# Side-chain changes in a nanobody directed at a YkgJ family protein

A phenylalanine with three tyrosines close by in the sequence marks a helical stretch of the target, a bacterial YkgJ family cysteine cluster protein. The binder is a nanobody (VHH) of 124 residues, with the recognition loops CDR1, CDR2 and CDR3.

Target sequence: MNTFPCTVCGACCKSINGIKELQNFNKNGICVHLKEDNTCAIYDTRPMICKIDEIYQKYFSQYYKKNDFYNENIKICNELQKKFKLNKKFRIKLIKEI

Starting nanobody: ELQLVESGGGLVQAGGSLTVSCAASGRTIDTSTMGWSRQAPGKERELVAGINYVGSTHYADSVKGRFTISRDNAKNTLYLQMNSLKPEDTAMYYCAASGLFFGAGVYEGFYDYWGQGTQVTVSG

Folding the sequences together gives this model.
Amino acid sequence: MNTFPCTVCGACCKSINGIKELQNFNKNGICVHLKEDNTCAIYDTRPMICKIDEIYQKYFSQYYKKNDFYNENIKICNELQKKFKLNKKFRIKLIKEI
Amino acid sequence: ELQLVESGGGLVQAGGSLTVSCAASGRTIDTSTMGWSRQAPGKERELVAGINYVGSTHYADSVKGRFTISRDNAKNTLYLQMNSLKPEDTAMYYCAASGLFFGAGVYEGFYDYWGQGTQVTVSG
Repeated sequence: MNTFPCTVCGACCKSINGIKELQNFNKNGICVHLKEDNTCAIYDTRPMICKIDEIYQKYFSQYYKKNDFYNENIKICNELQKKFKLNKKFRIKLIKEI
Repeated sequence: ELQLVESGGGLVQAGGSLTVSCAASGRTIDTSTMGWSRQAPGKERELVAGINYVGSTHYADSVKGRFTISRDNAKNTLYLQMNSLKPEDTAMYYCAASGLFFGAGVYEGFYDYWGQGTQVTVSG
């Protein structure tokens, strides 16, 4: 898979307490650029730490195959969604080997 | 602001075991990537273990099979169980955290928060 299969649930943008690179965007744990429809107002100019595919290439590609990295992050996204009690429609299916 | 305080260091005989702890305050660590680094005198700091939100772990080859990282989210505490200790394990051990939850904690550059360290000395 070439890109992370995000379902635009907004949960990660509501969990930015303690992310130093995002402290200027942080309002009580919630990113100020998170819109009411759960999209990012600055999507194309996001900090690199918000861009999972860039993070993979720069830091994780020597440790994980891409789909294995995506599956770890899918598990994290799904657990975070459960923490916020989000609708199951946002859950992401694990990527099976092609 | 997240603060990390290590404890449990000390003097231990070669072949022995020791558990170091890292108490976190100011913020929960339940979605954080956490890790342990160590620095021996005159050496660069090295990441020895990392753990992410879903429990995926990474270990340096020098400690694999001897060290176990774990986290208790209810106590907001990170642990490093060190078994079969060697004199080479003598170092200041630092707890580290990132608010990022990507992958296992394999890259030391992700850690924005560091404790002051706890000394582990292995004699023998």

The phenylalanine is the target's F60, and its neighbours are Y59, Y63 and Y64. Numbering runs sequentially along each chain and follows no antibody scheme. Every structure and every verdict on binding here comes from computation, not experiment. Each candidate is built on the running best, initially the starting nanobody, and is compared with it.

## T31R+Y107F

Under T31R+Y107F, the interface with the target is predicted to weaken. A small polar residue in CDR1 becomes a long, positive arginine, while a CDR3 tyrosine loses its hydroxyl. Neither this candidate nor the starting nanobody can be placed reliably on the target, so contacts offer no explanation, and the effects of the two changes cannot be separated. Both are dropped.

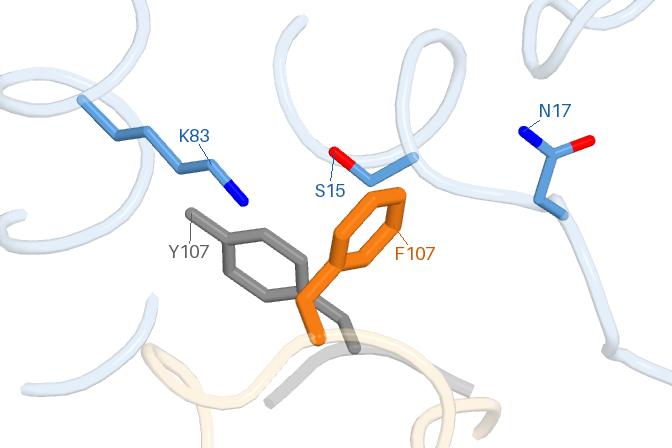
Y107F near target S15, N17 and K83, with the old binder laid onto the new pose, the old side chain in gray, the new one in orange and target residues in blue. Dashes in these pictures mark polar contacts in a single prediction; the text goes by what most predictions agree on, which may be fewer bonds.

## V54R+V106T

Scoring of V54R+V106T places its predicted binding below the running best. Both changes make a valine more polar, adding length and charge in CDR2 and exchanging a methyl for a hydroxyl in CDR3. Lost hydrophobic surface is a possible cause, but the binding geometry is uncertain and either change could be responsible. The valines stay.

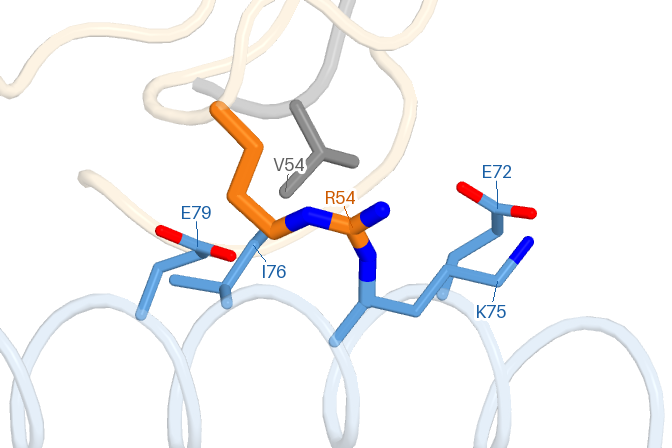
V54R with target E72, K75, I76 and E79.

## G99K

The G99K change seems to hurt predicted binding and is set aside. Glycine allows backbone angles that other residues resist, so lysine both restricts this part of CDR3 and adds a charged chain that needs room. With no dependable model of either complex, these remain general possibilities.

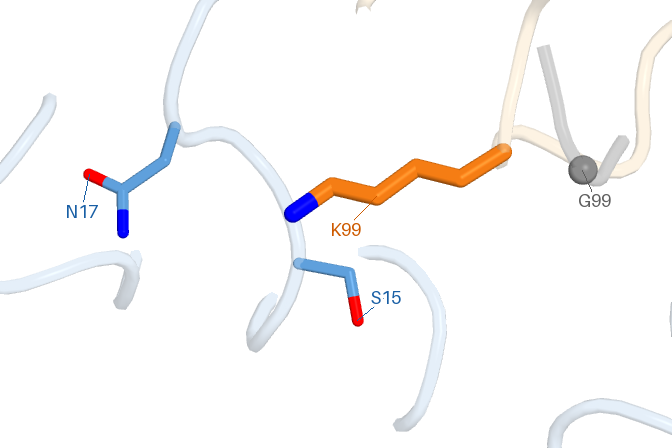
G99K near target S15 and N17, with the old binder superimposed on the new pose.

## F101E

According to the prediction, the F101E variant binds the target worse than the running best. An aromatic ring in CDR3 gives way to a negatively charged carboxylate. Neither residue has a well-defined location on the target, so the comparison cannot tell whether removing the ring or adding the acid matters more. The change is discarded.

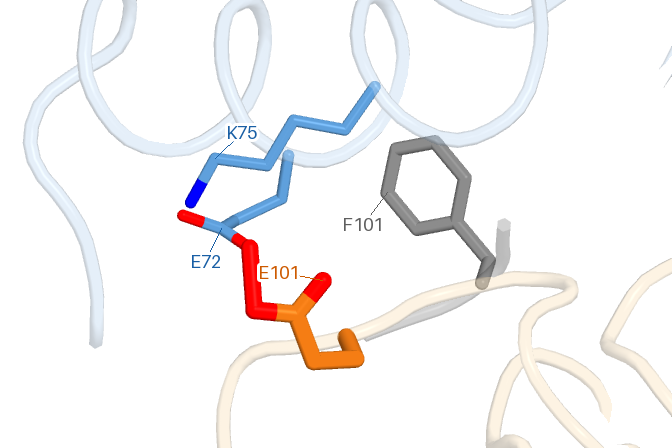
F101E near target E72 and K75, with the old binder laid onto the new pose.

## S56M+A104L

Under S56M+A104L, the modelled interface becomes weaker, and neither change is kept. Small residues in CDR2 and CDR3 grow into larger hydrophobic ones, and binder position 56 gives up a hydroxyl capable of hydrogen bonding. Added hydrophobic surface generally pays only where it fits, and the complex is too uncertain to judge the fit at either position.

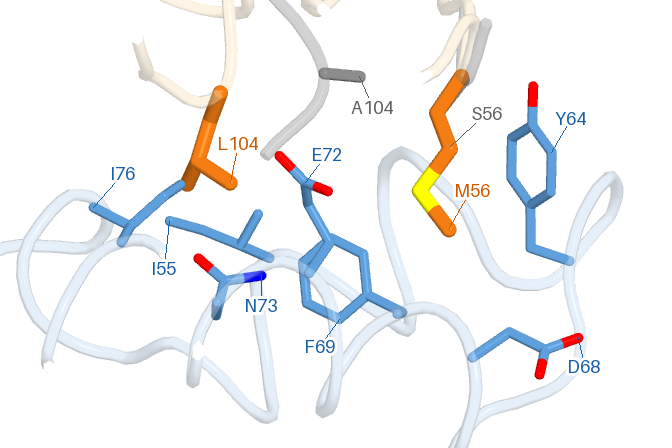
S56M+A104L with target I55, Y64, D68, F69, E72, N73 and I76, the old binder overlaid on the new pose.

## F102G

Computed scoring puts F102G below the running best. The change strips a whole aromatic side chain from CDR3 and leaves a more flexible backbone. Either could plausibly carry a cost, although no trustworthy contacts are available to decide between them. The binder keeps F102.

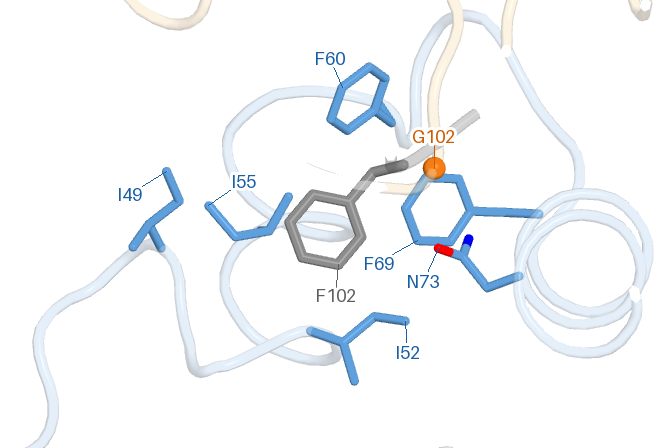
F102G among target I49, I52, I55, F60, F69 and N73.

## V106D

The V106D change appears to harm binding in the model and is not retained. Aspartate is close to valine in size, but its charge is expensive to remove from water. One inference is that this CDR3 position prefers a nonpolar group, though the nanobody's placement is unresolved before and after.

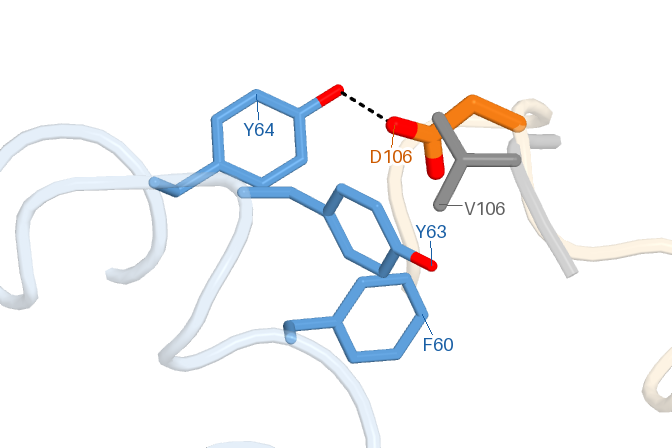
V106D with target F60, Y63 and Y64.

## G99I

The prediction has the G99I variant binding less well than the running best, so glycine stays. Isoleucine is branched and hydrophobic, quite unlike the lysine tried at this CDR3 position. Their shared outcome suggests a need for small size or backbone freedom, although no reliable complex confirms it.

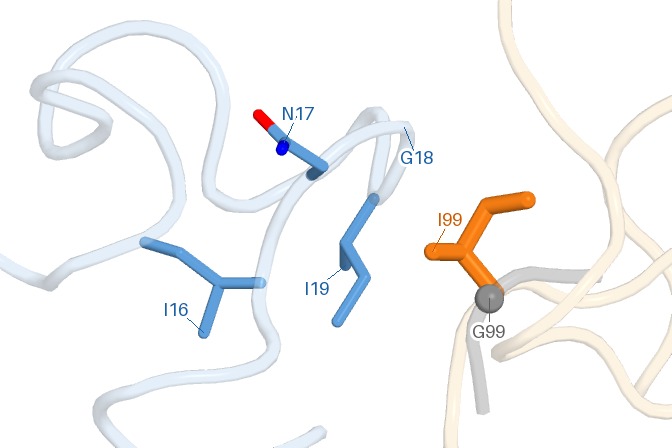
G99I beside target I16, N17, G18 and I19.

## V106R

Under V106R, the interface is expected to become weaker, and the change is dropped. Charges of both signs have now fared worse than valine at this CDR3 position. That pattern supports a preference for a compact, uncharged side chain, even though the contacts remain unknown.

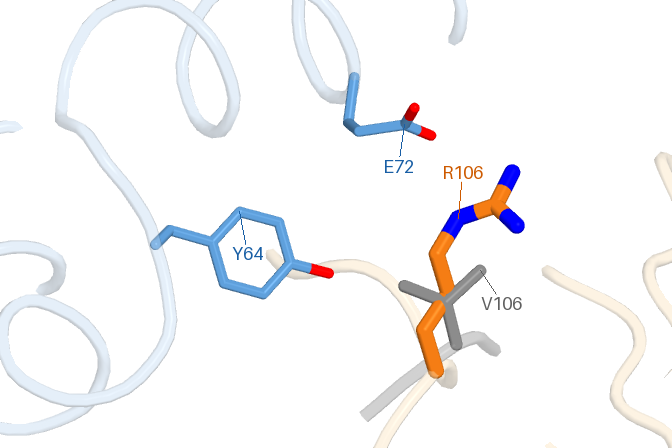
V106R near target Y64 and E72, with the old binder superimposed on the new pose.

## V54Q

Scoring of V54Q against the target ranks it beneath the running best in predicted binding. Glutamine replaces a short, branched hydrocarbon in CDR2 with a longer chain ending in a polar amide. The model settles on no convincing arrangement for either version, leaving the structural cause open. Valine is retained.

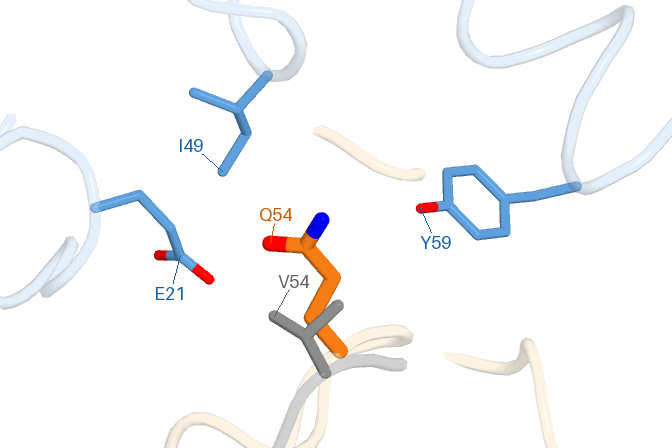
V54Q with target E21, I49 and Y59, the old binder laid onto the new pose.

## V54K

The V54K change seems to reduce predicted binding and is discarded. Like glutamine, lysine is longer, more flexible and more polar than valine. The two results together suggest that this CDR2 position suits a compact hydrophobic residue, again without dependable contacts to show why.

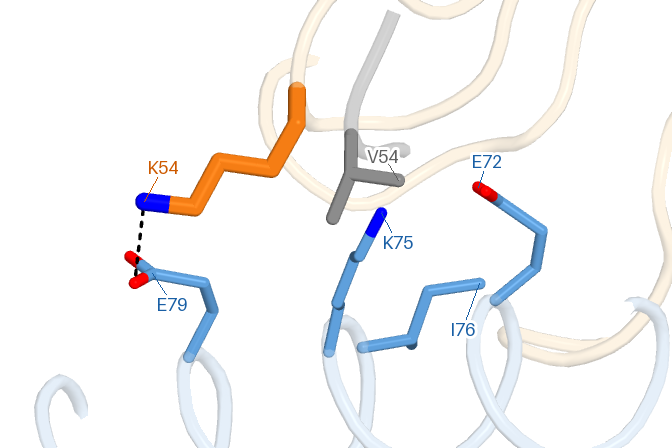
V54K with target E72, K75, I76 and E79.

## S56K

According to the prediction, the S56K variant binds more weakly than the running best, which is still the starting nanobody. Serine holds a hydroxyl close to the CDR2 backbone, whereas lysine carries its charge far from it. A short polar group may fit better here, but the geometry is too doubtful to establish that.

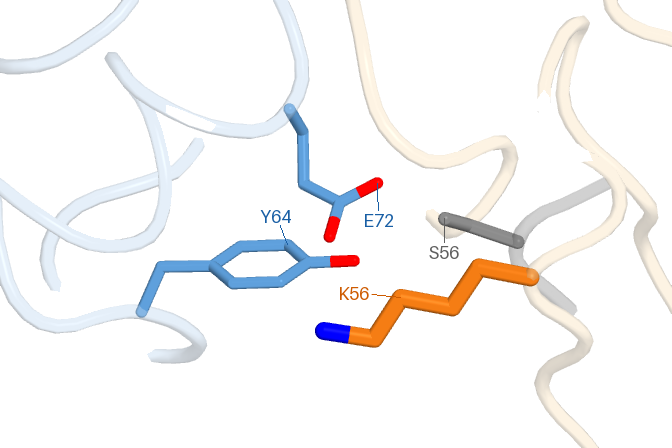
S56K with target Y64 and E72.

## A104V

Under A104V, the interface with the target is predicted to strengthen, and this candidate becomes the running best. The nanobody, previously hard to place, now takes up a defined position in which the new CDR3 valine grazes the target's F60 and Y64.

A small hydrophobic branch is a reasonable neighbour for aromatic rings, but such light contact hardly explains the gain alone. Valine also restricts the backbone more than alanine does, and it may help to shape the loop.

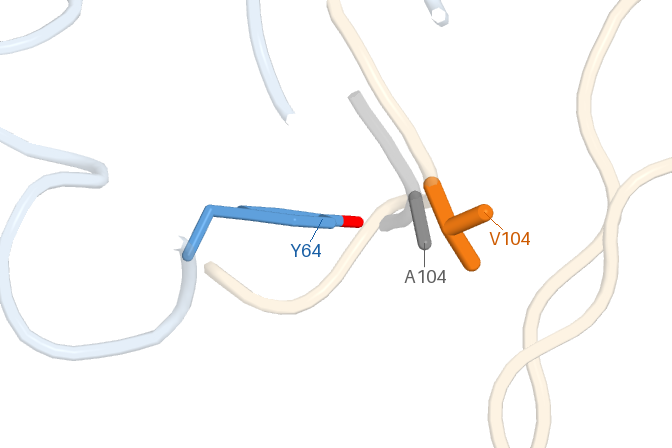
A104V beside target Y64.

## Y107I

Computed scoring places Y107I below the running best. The CDR3 tyrosine rests against the target's Y59, and with isoleucine in its place the complex loses its defined arrangement. Isoleucine may fit that surface poorly in this background, though the result does not show that a ring is required. The design with A104V alone goes forward.

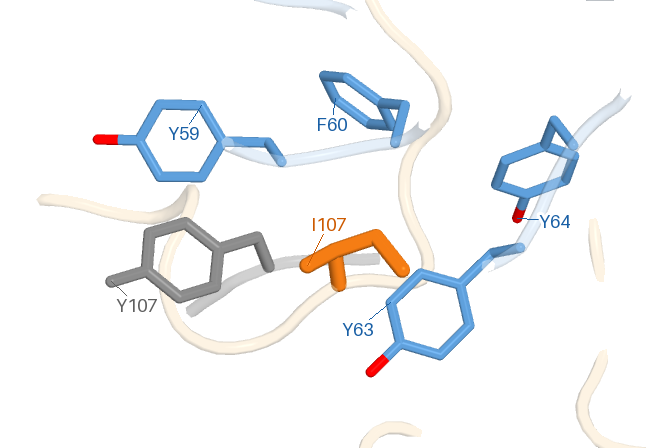
Y107I with target Y59, F60, Y63 and Y64.

## S32Y+Y107V

The S32Y+Y107V pair seems to help predicted binding, and both changes join A104V in the running best. In CDR1, serine makes no lasting contact with the target, whereas tyrosine lies against the target's G18. A glycine leaves the backbone accessible, which can suit a flat ring. In CDR3, valine maintains the packing against target Y59 and also meets Y63.

Neither change is tested alone, so the credit belongs to the pair. The poorer result for the similar isoleucine at binder position 107 is a further reason not to assume that valine helps by itself.

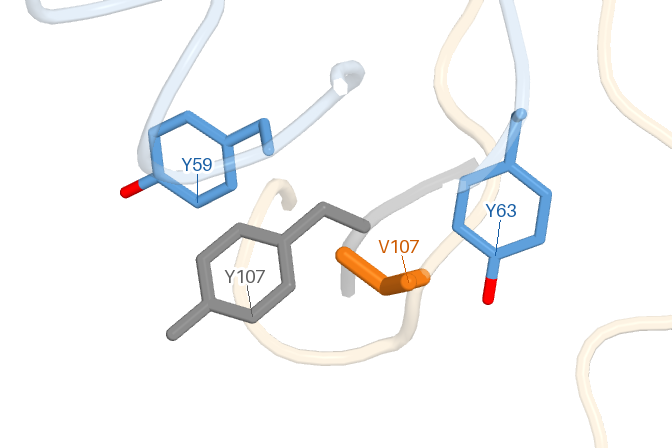
Y107V with target Y59 and Y63.

## D30G

According to the prediction, the D30G variant binds far worse than the running best. The CDR1 aspartate forms a salt bridge with the target's K83. Glycine removes the charge and loosens the backbone, and the nanobody can no longer be positioned with confidence. The salt bridge probably helps to anchor CDR1, although loop shape may also contribute. Aspartate stays.

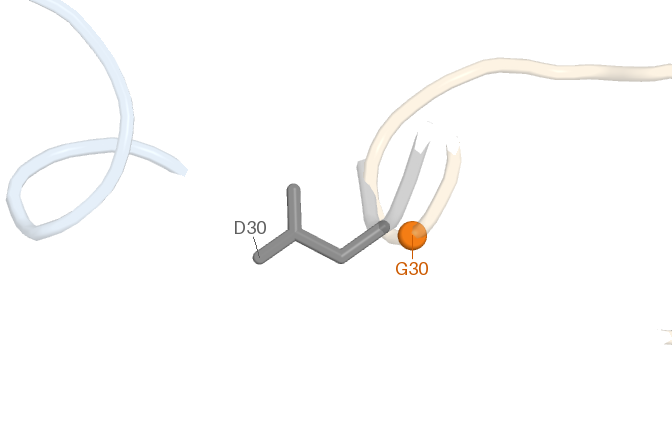
D30G, with the old binder laid onto the new pose and no target residue near enough to draw.

## L100D

Under L100D, the modelled interface becomes much weaker, so leucine is kept. This CDR3 residue nestles against the target's I19 and I49. Aspartate still touches I49 but loses I19, and it brings a charge up to a hydrocarbon surface that cannot replace the water around it.

Other contacts appear: binder H58 hydrogen bonds to target Y64, binder V104 packs against the same tyrosine, and binder F102 reaches target I52. They evidently do not compensate, which suggests that one chemical mismatch can outweigh gains elsewhere.

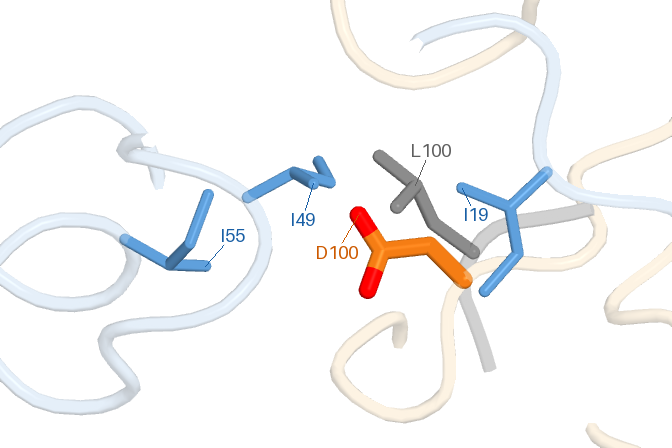
L100D with target I19, I49 and I55.

## D30E+D112Y

Scoring of D30E+D112Y puts its predicted binding far below the running best, and both changes are rejected. Beforehand, binder D30 in CDR1 pairs with target K83, while binder D112 in CDR3 packs against target K20 and hydrogen bonds to it through the backbone. Afterwards, no reliable complex emerges.

Glutamate preserves the charge, but its extra length may disturb the salt bridge. Tyrosine removes a possible repulsion from the target's nearby E21, yet it also replaces an acid beside K20 with a bulky ring. Either change, or both, could account for the loss.

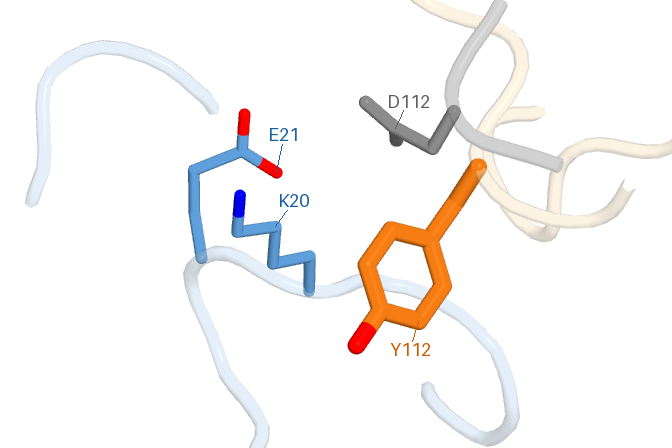
D112Y with target K20 and E21.

## F101K

The F101K change seems to improve predicted binding and is carried forward. Phenylalanine at this CDR3 position contacts the target's C12, S15, I76 and L80. Lysine gives up C12, preserves the packing against I76 and L80, and hydrogen bonds to both the side chain and the backbone of S15. Its hydrocarbon stem and amino tip appear to suit a spot that is partly hydrophobic and partly polar. Glutamate, which fared worse in the starting background, is shorter and cannot donate hydrogen bonds when charged.

Neighbouring contacts shift too and may contribute. Binder F102 gains packing against target I52 and F60 while losing N73, and the backbone of binder V104 forms a hydrogen bond with target Y64.

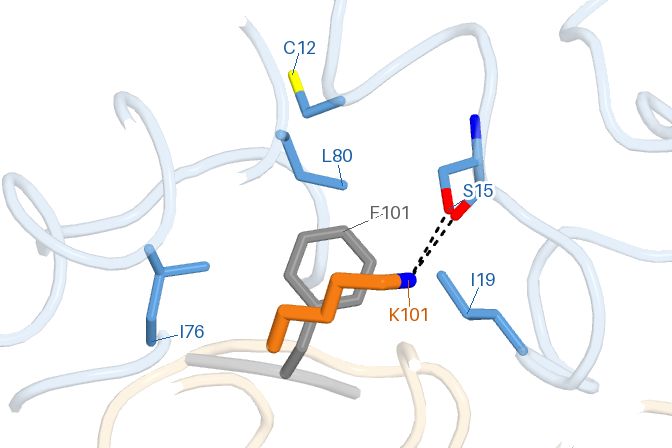
F101K with target C12, S15, I19, I76 and L80.

## S32Y+F101K+A104V+Y107V

The best design overall combines S32Y+F101K+A104V+Y107V. Its predicted binding ranks far above that of the starting nanobody, and its interface is modelled with moderate confidence.

Final nanobody: ELQLVESGGGLVQAGGSLTVSCAASGRTIDTYTMGWSRQAPGKERELVAGINYVGSTHYADSVKGRFTISRDNAKNTLYLQMNSLKPEDTAMYYCAASGLKFGVGVVEGFYDYWGQGTQVTVSG

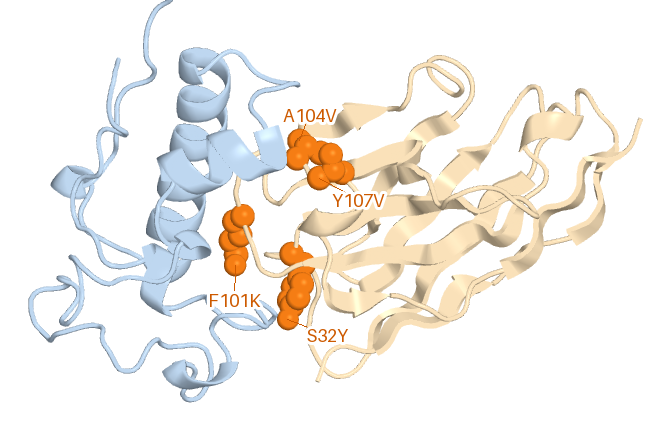
The whole final complex, with the target in pale blue, the binder in pale orange and the side chains that differ from the start as orange spheres.

## What the predictions favor

The predictions favor a CDR3 that covers the target's aromatic and aliphatic surface with hydrophobic side chains. Binder L100 meets target I19 and I49, and binder F102 lies among target I52, I55, F60 and F69. Binder V106, V107 and F110 together cover target Y59, F60 and Y63. Valine is preferred to alanine at binder position 104, and lysine suits position 101, where it combines packing with hydrogen bonds to target S15. The binder's Y32 and V107 are supported only as a pair.

Polar contacts surround this patch. The favored design keeps an aspartate at position 30 for target K83 and another at 112 beside target K20. It also keeps glycine at 99, whose backbone hydrogen bonds to that of target G18. In CDR2, the short polar N52 and S56 hydrogen bond to target E72, while the compact V54 fits against target K75, I76 and E79.

On the binder, the predictions argue against charge at 106, long polar chains at 54, lysine at 56, bulky residues at 99, glutamate at 101 and glycine at 102. The largest predicted penalties come from removing the aspartate at 30, changing it together with D112, and putting an acid in place of L100.